Scientist: The target is protein DsrB from Rouxiella badensis: MGQIMKVNDLVTVKTDGGVRREGTVLEVETFYEGVMYLVALEDYPAGIWFFNESQSKDGTFVEPRDA

Our starting antibody Fv, numbered sequentially along each chain, is: VH: EVQLQQSGAELVKPGASVKLSCKASGYTNKNYAFYWVKQRPGQGPEWIGEIVLIVGKTKFNEKFKSKATLTVDKSSSTAYIQLSSLTSEDSAVYYCSSGSINSPLAFLLIYWGQGTTLTVSS VL: DVVMTQTPKFLLVSAGDRVTITCKASQSINNLLAWYQQKPGQSPKLLIYYASTRHTGVPDRFTGSGYGTDFTFTISAVQAEDLAVYFCQQRYTLPLTFGGGTKLEIK

Predicted structure:
Amino acid sequence: MGQIMKVNDLVTVKTDGGVRREGTVLEVETFYEGVMYLVALEDYPAGIWFFNESQSKDGTFVEPRDA
Amino acid sequence: EVQLQQSGAELVKPGASVKLSCKASGYTNKNYAFYWVKQRPGQGPEWIGEIVLIVGKTKFNEKFKSKATLTVDKSSSTAYIQLSSLTSEDSAVYYCSSGSINSPLAFLLIYWGQGTTLTVSS
Amino acid sequence: DVVMTQTPKFLLVSAGDRVTITCKASQSINNLLAWYQQKPGQSPKLLIYYASTRHTGVPDRFTGSGYGTDFTFTISAVQAEDLAVYFCQQRYTLPLTFGGGTKLEIK
Repeated sequence: MGQIMKVNDLVTVKTDGGVRREGTVLEVETFYEGVMYLVALEDYPAGIWFFNESQSKDGTFVEPRDA
Repeated sequence: EVQLQQSGAELVKPGASVKLSCKASGYTNKNYAFYWVKQRPGQGPEWIGEIVLIVGKTKFNEKFKSKATLTVDKSSSTAYIQLSSLTSEDSAVYYCSSGSINSPLAFLLIYWGQGTTLTVSS
Repeated sequence: DVVMTQTPKFLLVSAGDRVTITCKASQSINNLLAWYQQKPGQSPKLLIYYASTRHTGVPDRFTGSGYGTDFTFTISAVQAEDLAVYFCQQRYTLPLTFGGGTKLEIK
């Protein structure tokens, strides 16, 4: 179980191609299976759902952005 | 290949409720959402809302928030929409659609079911 | 809500004709616009996303362009199987909204 980010945190997200993009957390919800984030991207302000599974094989989709 | 199979046509009386289903097959993981769309003849489609399969998280078009209830069964990869207090205005074809989460292609309605016709008649 | 105004509502053309359909958004949606084809009796099929990117398997005669509020969809040489209703959809903000549709018929 990784770090749980909060609303307004700056993050990076892993998309389908594996290239990480910068975003801002709009919503966070914790479930038994993992943590669901709604993350706004520069060109996508409504946000995209990302799900960090608790037992993921392929790493996490949402990670903290370094300052 | 992803396929969405919807339940059959419904003929119901005003004031009743109805529950429609949409079963997904062909996905290799559970990281996807179902979308529901209402389409009346001669009108553009209307987005009702979405539900994320793995955790049941929803977003709604405000117009449909009191009319529609969205649920999923993770084990069967099946989404449901329940429509309540039916009137003639609810008569339409209801489509389910689906696409992946974790993707900038979110909210693209990539895969579509065949549609379910709902007729509400007095 | 973002209103998508689609024109024309109806086109009757001959095979081989060039067809142009427009969508106008009530606010900027960047390039987050998709085009769908719905043939008679069928569910919609995604043709174009990001305003100009063809979905896999979509023939080259289907093209799209635009950014911001004004978008166009073009069929360069219409074929008989292109008989359908075409509509746009914005995915920039919720709720997702669609154009009213353009019915294309071929003589």

Where is the site?

Colleague: It spans strands bearing Phe31, Met36, Trp49 and Phe51, the acidic Glu27 and Glu29, and a loop around Tyr44. All structures and binding effects here come from prediction, not laboratory measurement.

Scientist: The first round combines VH I54G, K59I and N102S with VL L94Q. Ile54 touches target Phe51, and Lys59 touches Glu27 and Trp49. Asn102 contacts target Trp49, Phe50, Phe51 and Phe61, while Leu94 grazes Ala46. Is predicted binding gained or reduced?

Colleague: Reduced, with no reliable placement on the target. Several contacts are disturbed together, so no single swap takes the blame.

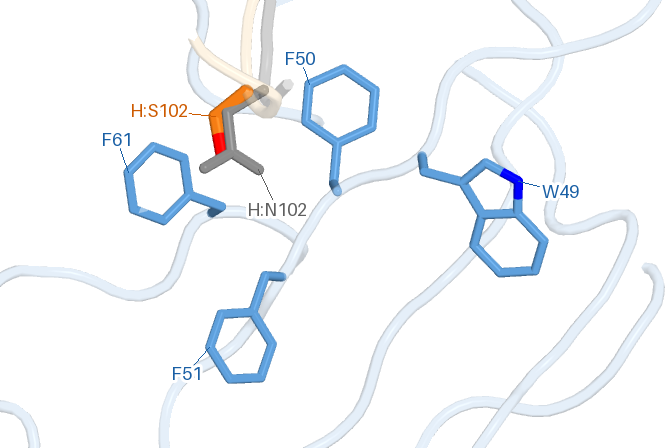
VH N102S beside target Trp49, Phe50, Phe51 and Phe61, with the old side chain gray, the new orange and target residues blue. Here and below, any dashes link polar atoms that lie close in one sampled model; the text goes by what most predictions agree on, which may be fewer bonds.

Scientist: In CDR-H2, VH Val55 rests against target Phe31 and Phe51. Is V55M expected to bind less or more avidly than the start?

Colleague: About equally. Methionine reaches target Glu29, Met36 and Trp49 but leaves Phe51, apparently an even trade.

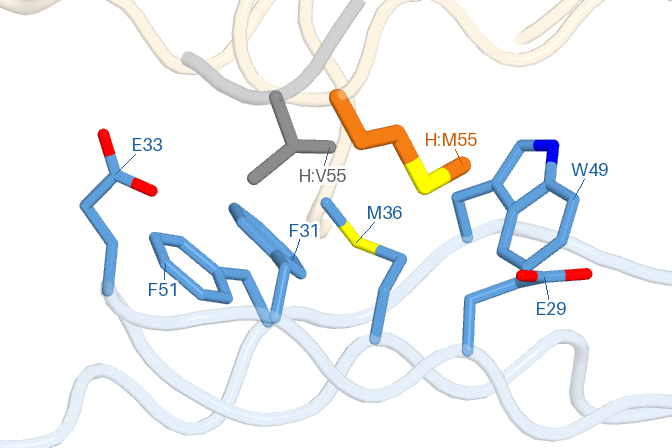
VH V55M near target Phe31, Met36 and Trp49.

Scientist: In CDR-L3, VL Tyr92 leans on target Pro45. Sort Y92F by prediction: stronger, weaker or no change.

Colleague: Essentially no change. The ring still meets Pro45, suggesting the hydroxyl adds little.

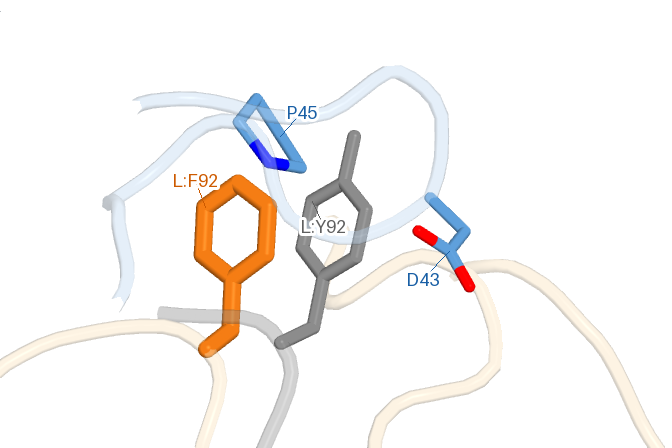
VL Y92F near target Asp43 and Pro45.

Scientist: Now VH K59T, N102F and A106L with VL L32W. Besides Lys59 and Asn102, this replaces Ala106, against target Ile48, and Leu32, against target Tyr44. Does modelled binding rise or fall?

Colleague: It falls sharply, and the complex becomes uncertain. Bulkier side chains may crowd the interface, and threonine cannot keep Lys59's salt bridge to Glu27.

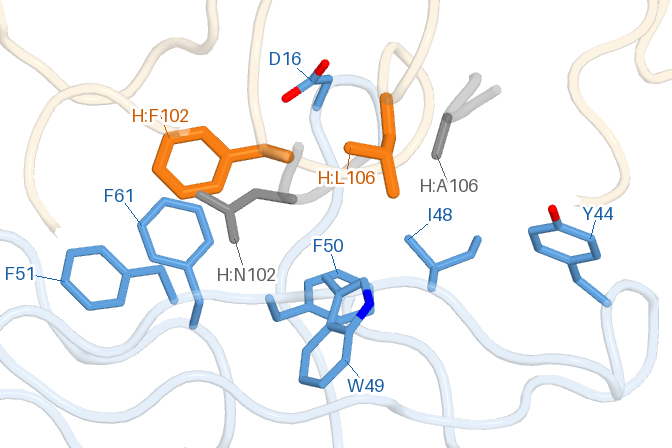
VH N102F and A106L near target Ile48, Trp49 and Phe50.

Scientist: Take VH I54Y and V55M with VL Y92W, whose old residues touch target Phe51, Phe31 and Pro45. Is predicted binding looser or tighter?

Colleague: About the same. Tyr54 adds target Phe31 and a hydrogen bond to Glu33, Met55 sits as before, and Trp92 adds Asp43. Perhaps losses offset this: VH Lys74 gives up Glu33, and VH Glu50 and Lys59 leave Trp49.

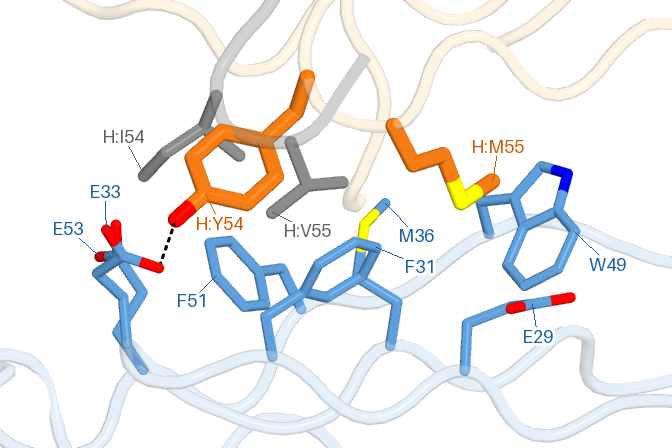
VH V55M and I54Y near target Phe31, Glu33 and Phe51.

Scientist: Next come VH E50K and V55A with VL L32Y and R91K. Glu50 hydrogen-bonds to target Trp49, Val55 touches Phe31 and Phe51, Leu32 meets Tyr44, and Arg91 brushes it. Which bin does the prediction choose?

Colleague: Much weaker, with no dependable binding arrangement. The charge reversal or the smaller alanine could be responsible, but neither is isolated.

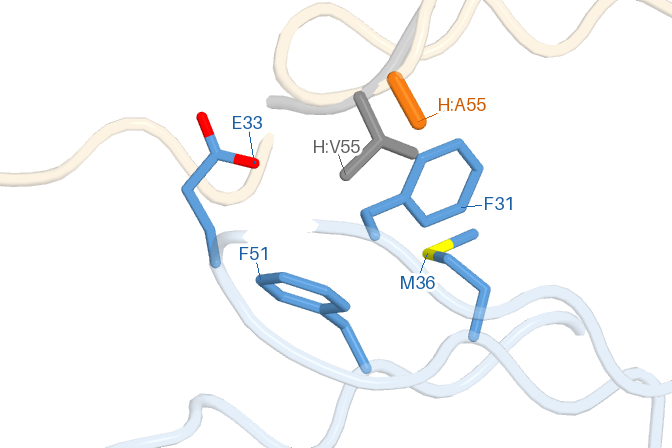
VH V55A near target Phe31, Met36 and Phe51.

Scientist: In CDR-H3, VH Asn102 pairs backbones with target Trp49, hydrogen-bonds to Phe51's backbone and touches Phe50 and Phe61. Does N102G gain or lose predicted binding?

Colleague: It loses. The backbone pairing survives, but its other contacts go, and VH Glu50 and Ile101 release Trp49. The asparagine side chain probably anchors the loop against this strand.

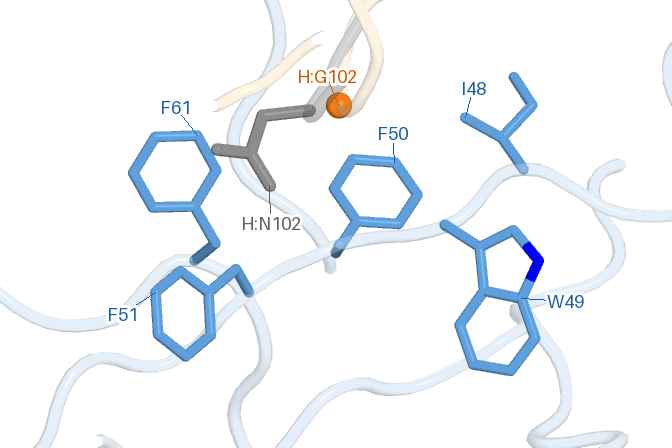
VH N102G near target Trp49, Phe50, Phe51 and Phe61.

Scientist: Nearby, VH Pro104 touches target Thr15. Should we expect P104N to bind less or more avidly?

Colleague: More avidly, making it the best design so far. Asn104 keeps Thr15 and adds a hydrogen bond to target Arg21 and a backbone one to Asp16. Removing proline frees a backbone NH, which plausibly helps.

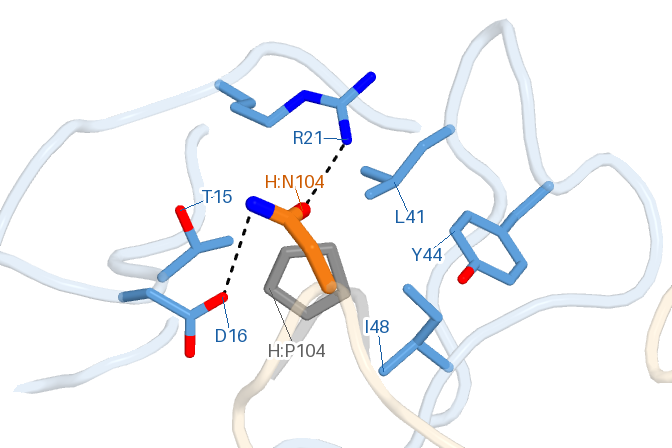
VH P104N near target Thr15, Asp16 and Arg21.

Scientist: On that design, consider VH N104D and F107H with VL L32Y and R91D. Asn104 has those new bonds, Phe107 skims target Gly47, and Leu32 and Arg91 border Tyr44. Is the forecast stronger, weaker or unchanged?

Colleague: Weaker. Asp104 forms a salt bridge with Arg21, and the other new residues all contact Tyr44, but the Asp16 bond disappears. Added negative charge may suit this acidic target poorly.

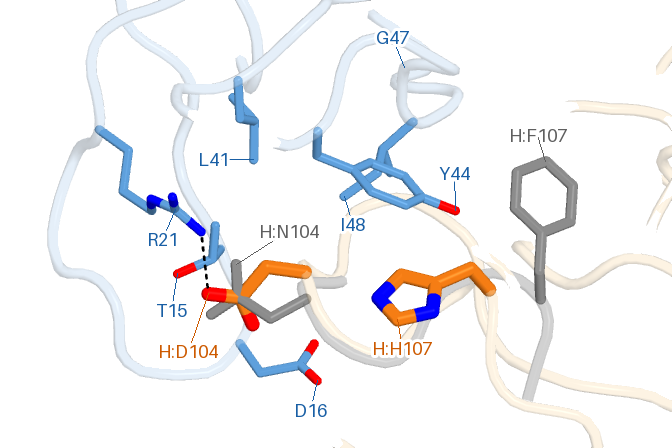
VH N104D and F107H near target Asp16, Arg21 and Tyr44.

Scientist: VH Val55 now touches target Phe31, Glu33 and Phe51. Is computed binding gained or reduced with V55I?

Colleague: Greatly reduced. Isoleucine meets Glu29, Phe31, Met36 and Trp49, just as the harmless methionine did, so local contacts don't explain it. VH Asn104 loses its bonds to Asp16 and Arg21, which may matter more.

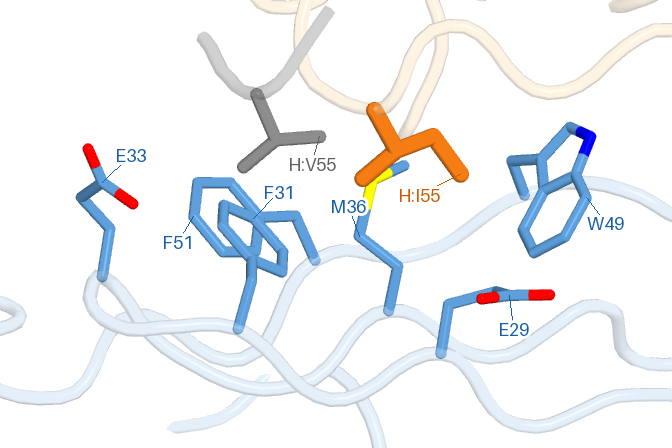
VH V55I near target Phe31, Met36 and Trp49.

Scientist: What about VH K59A and N102T with VL T93F? Lys59 pairs with target Glu27, Asn102 holds the Trp49 strand, and Thr93 just reaches Ala46. Less or more avid, as modelled?

Colleague: Far less, with no trustworthy placement. That fits a need for Asn102, though Lys59's salt bridge is removed too.

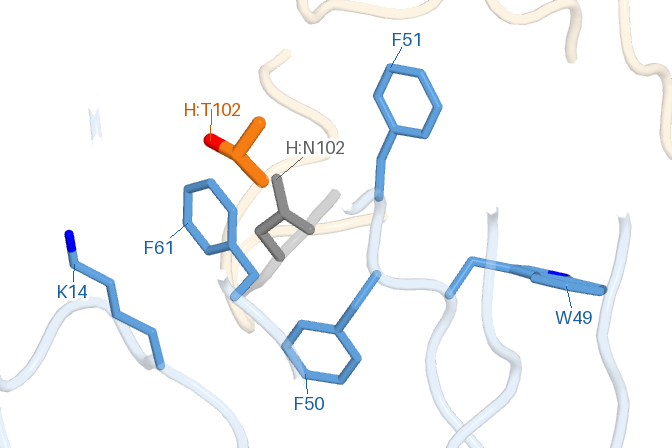
VH N102T near target Trp49, Phe50 and Phe51.

Scientist: Sort VH I101G with VL Y92F and T93V by predicted binding. Ile101 lies against target Trp49, Tyr92 against Pro45, and Thr93 faintly against Ala46.

Colleague: Much weaker. Phe92 keeps Pro45, but Gly101 and Val93 make no lasting contact, and VH Asn102 loses its backbone pairing. Y92F was neutral earlier, so I suspect glycine loosens CDR-H3, though T93V could contribute.

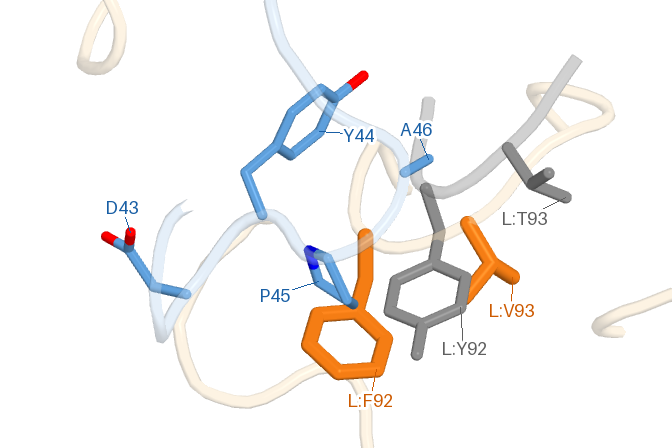
VL Y92F and T93V near target Pro45 and Ala46.

Scientist: Now VH I54L, V55I and N104M with VL L32Y. Ile54 and Val55 share target Phe51, Asn104 bonds to Asp16 and Arg21, and Leu32 touches Tyr44. Is predicted binding gained or reduced?

Colleague: Gained, and all four swaps enter the best design so far. Leu54 and Ile55 together cover target Phe31, Met36, Trp49 and Phe51, and Tyr32 keeps Tyr44. Met104 gives up Arg21 but retains the Asp16 backbone bond and reaches Leu41 and Ile48. Broader hydrophobic contact may explain the gain, and V55I's effect seems to depend on its companions.

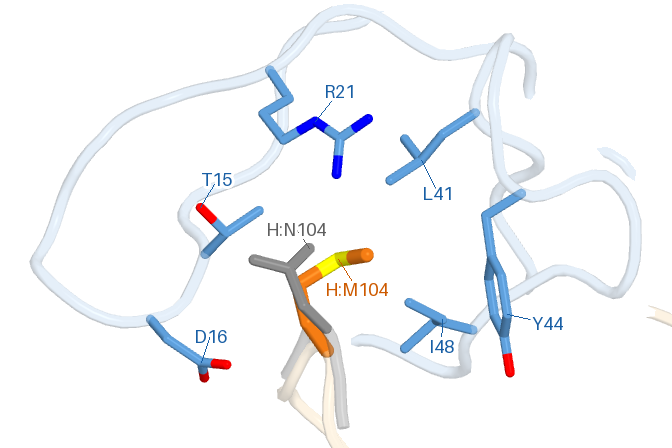
VH N104M near target Thr15, Asp16, Leu41 and Ile48.

Scientist: VH Lys57 forms salt bridges with target Glu27 and Glu29 and touches Trp49. Does K57S bind less or more avidly in the prediction?

Colleague: Less avidly. Serine only brushes Glu27 and Trp49, so the lost charge pairing is the likely cost.

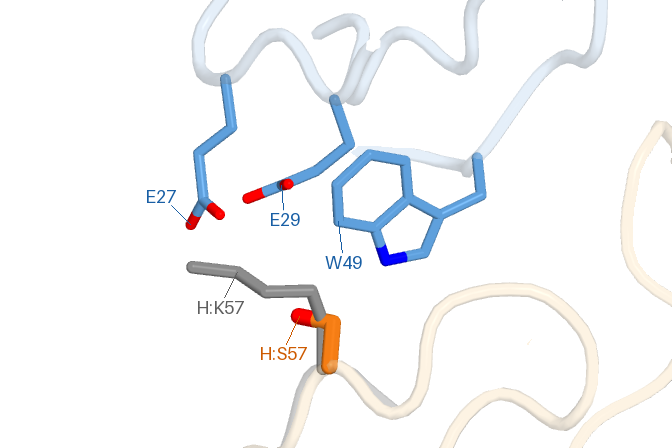
VH K57S near target Glu27, Glu29 and Trp49.

Scientist: Take VH K57S with F107R and L108I. Lys57 has its salt bridges, Phe107 skims target Tyr44, Ala46 and Gly47, and Leu108 has no regular partner. Predicted stronger, weaker or unchanged?

Colleague: Stronger, so all three are kept. Ser57 touches Trp49, Arg107 hydrogen-bonds to Tyr44 and Gly47's backbone, and Ile108 still makes no consistent contact. Since K57S alone hurts, the other two apparently outweigh it. Arg107 is the likelier contributor, though it is never tried alone.

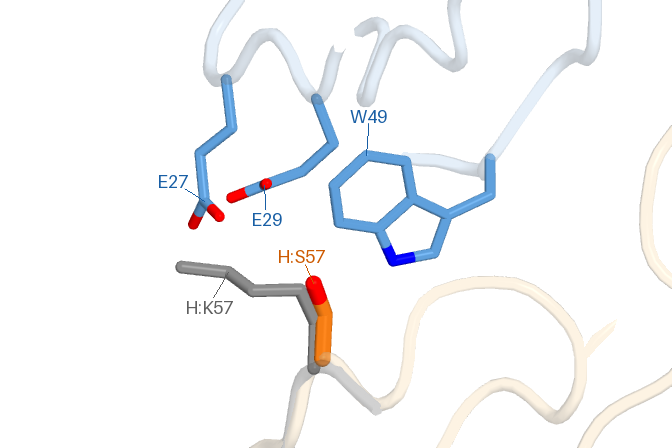
VH K57S, in this combination, near target Glu27, Glu29 and Trp49.

Scientist: Which design is best overall?

Colleague: That one, with a confidently modelled interface and far better predicted binding than the start. It carries VH I54L, V55I, K57S, P104M, F107R and L108I, plus VL L32Y: VH: EVQLQQSGAELVKPGASVKLSCKASGYTNKNYAFYWVKQRPGQGPEWIGEIVLLIGSTKFNEKFKSKATLTVDKSSSTAYIQLSSLTSEDSAVYYCSSGSINSMLARILIYWGQGTTLTVSS VL: DVVMTQTPKFLLVSAGDRVTITCKASQSINNYLAWYQQKPGQSPKLLIYYASTRHTGVPDRFTGSGYGTDFTFTISAVQAEDLAVYFCQQRYTLPLTFGGGTKLEIK

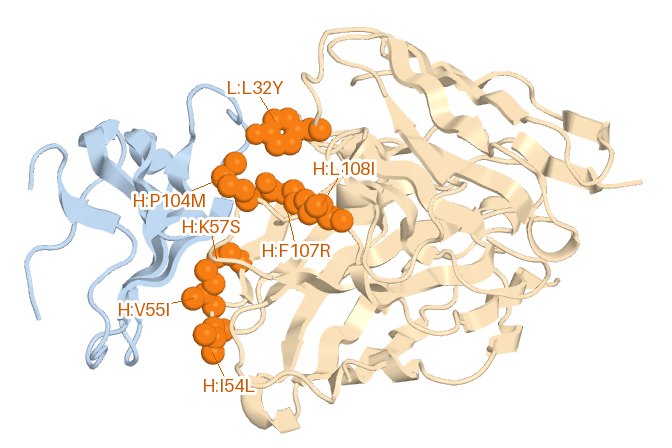
The final complex, target pale blue and binder pale orange, with side chains that differ from the start as orange spheres.

Scientist: So what does this target want?

Colleague: The predictions favor hydrophobic residues at VH 52, 54, 55 and 101 over the target's Phe31, Met36, Trp49 and Phe51 patch, with VH Asn102 fastening the strand. At VH 104 they favor a backbone free to bond with Asp16, with asparagine or methionine appearing in improved designs. Around target Tyr44 and Pro45, the best design places VH Arg107 and aromatic rings at VL 32 and 92.

They also favor lysine facing the target's glutamates: VH Lys59 stays throughout the improvements, and losing Lys57 needs compensation. Avoid replacing VH Asn102, be wary of glycine at VH 101 or added acids, and judge VH 55 together with its accompanying swaps, since extra contacts alone do not ensure better predicted binding.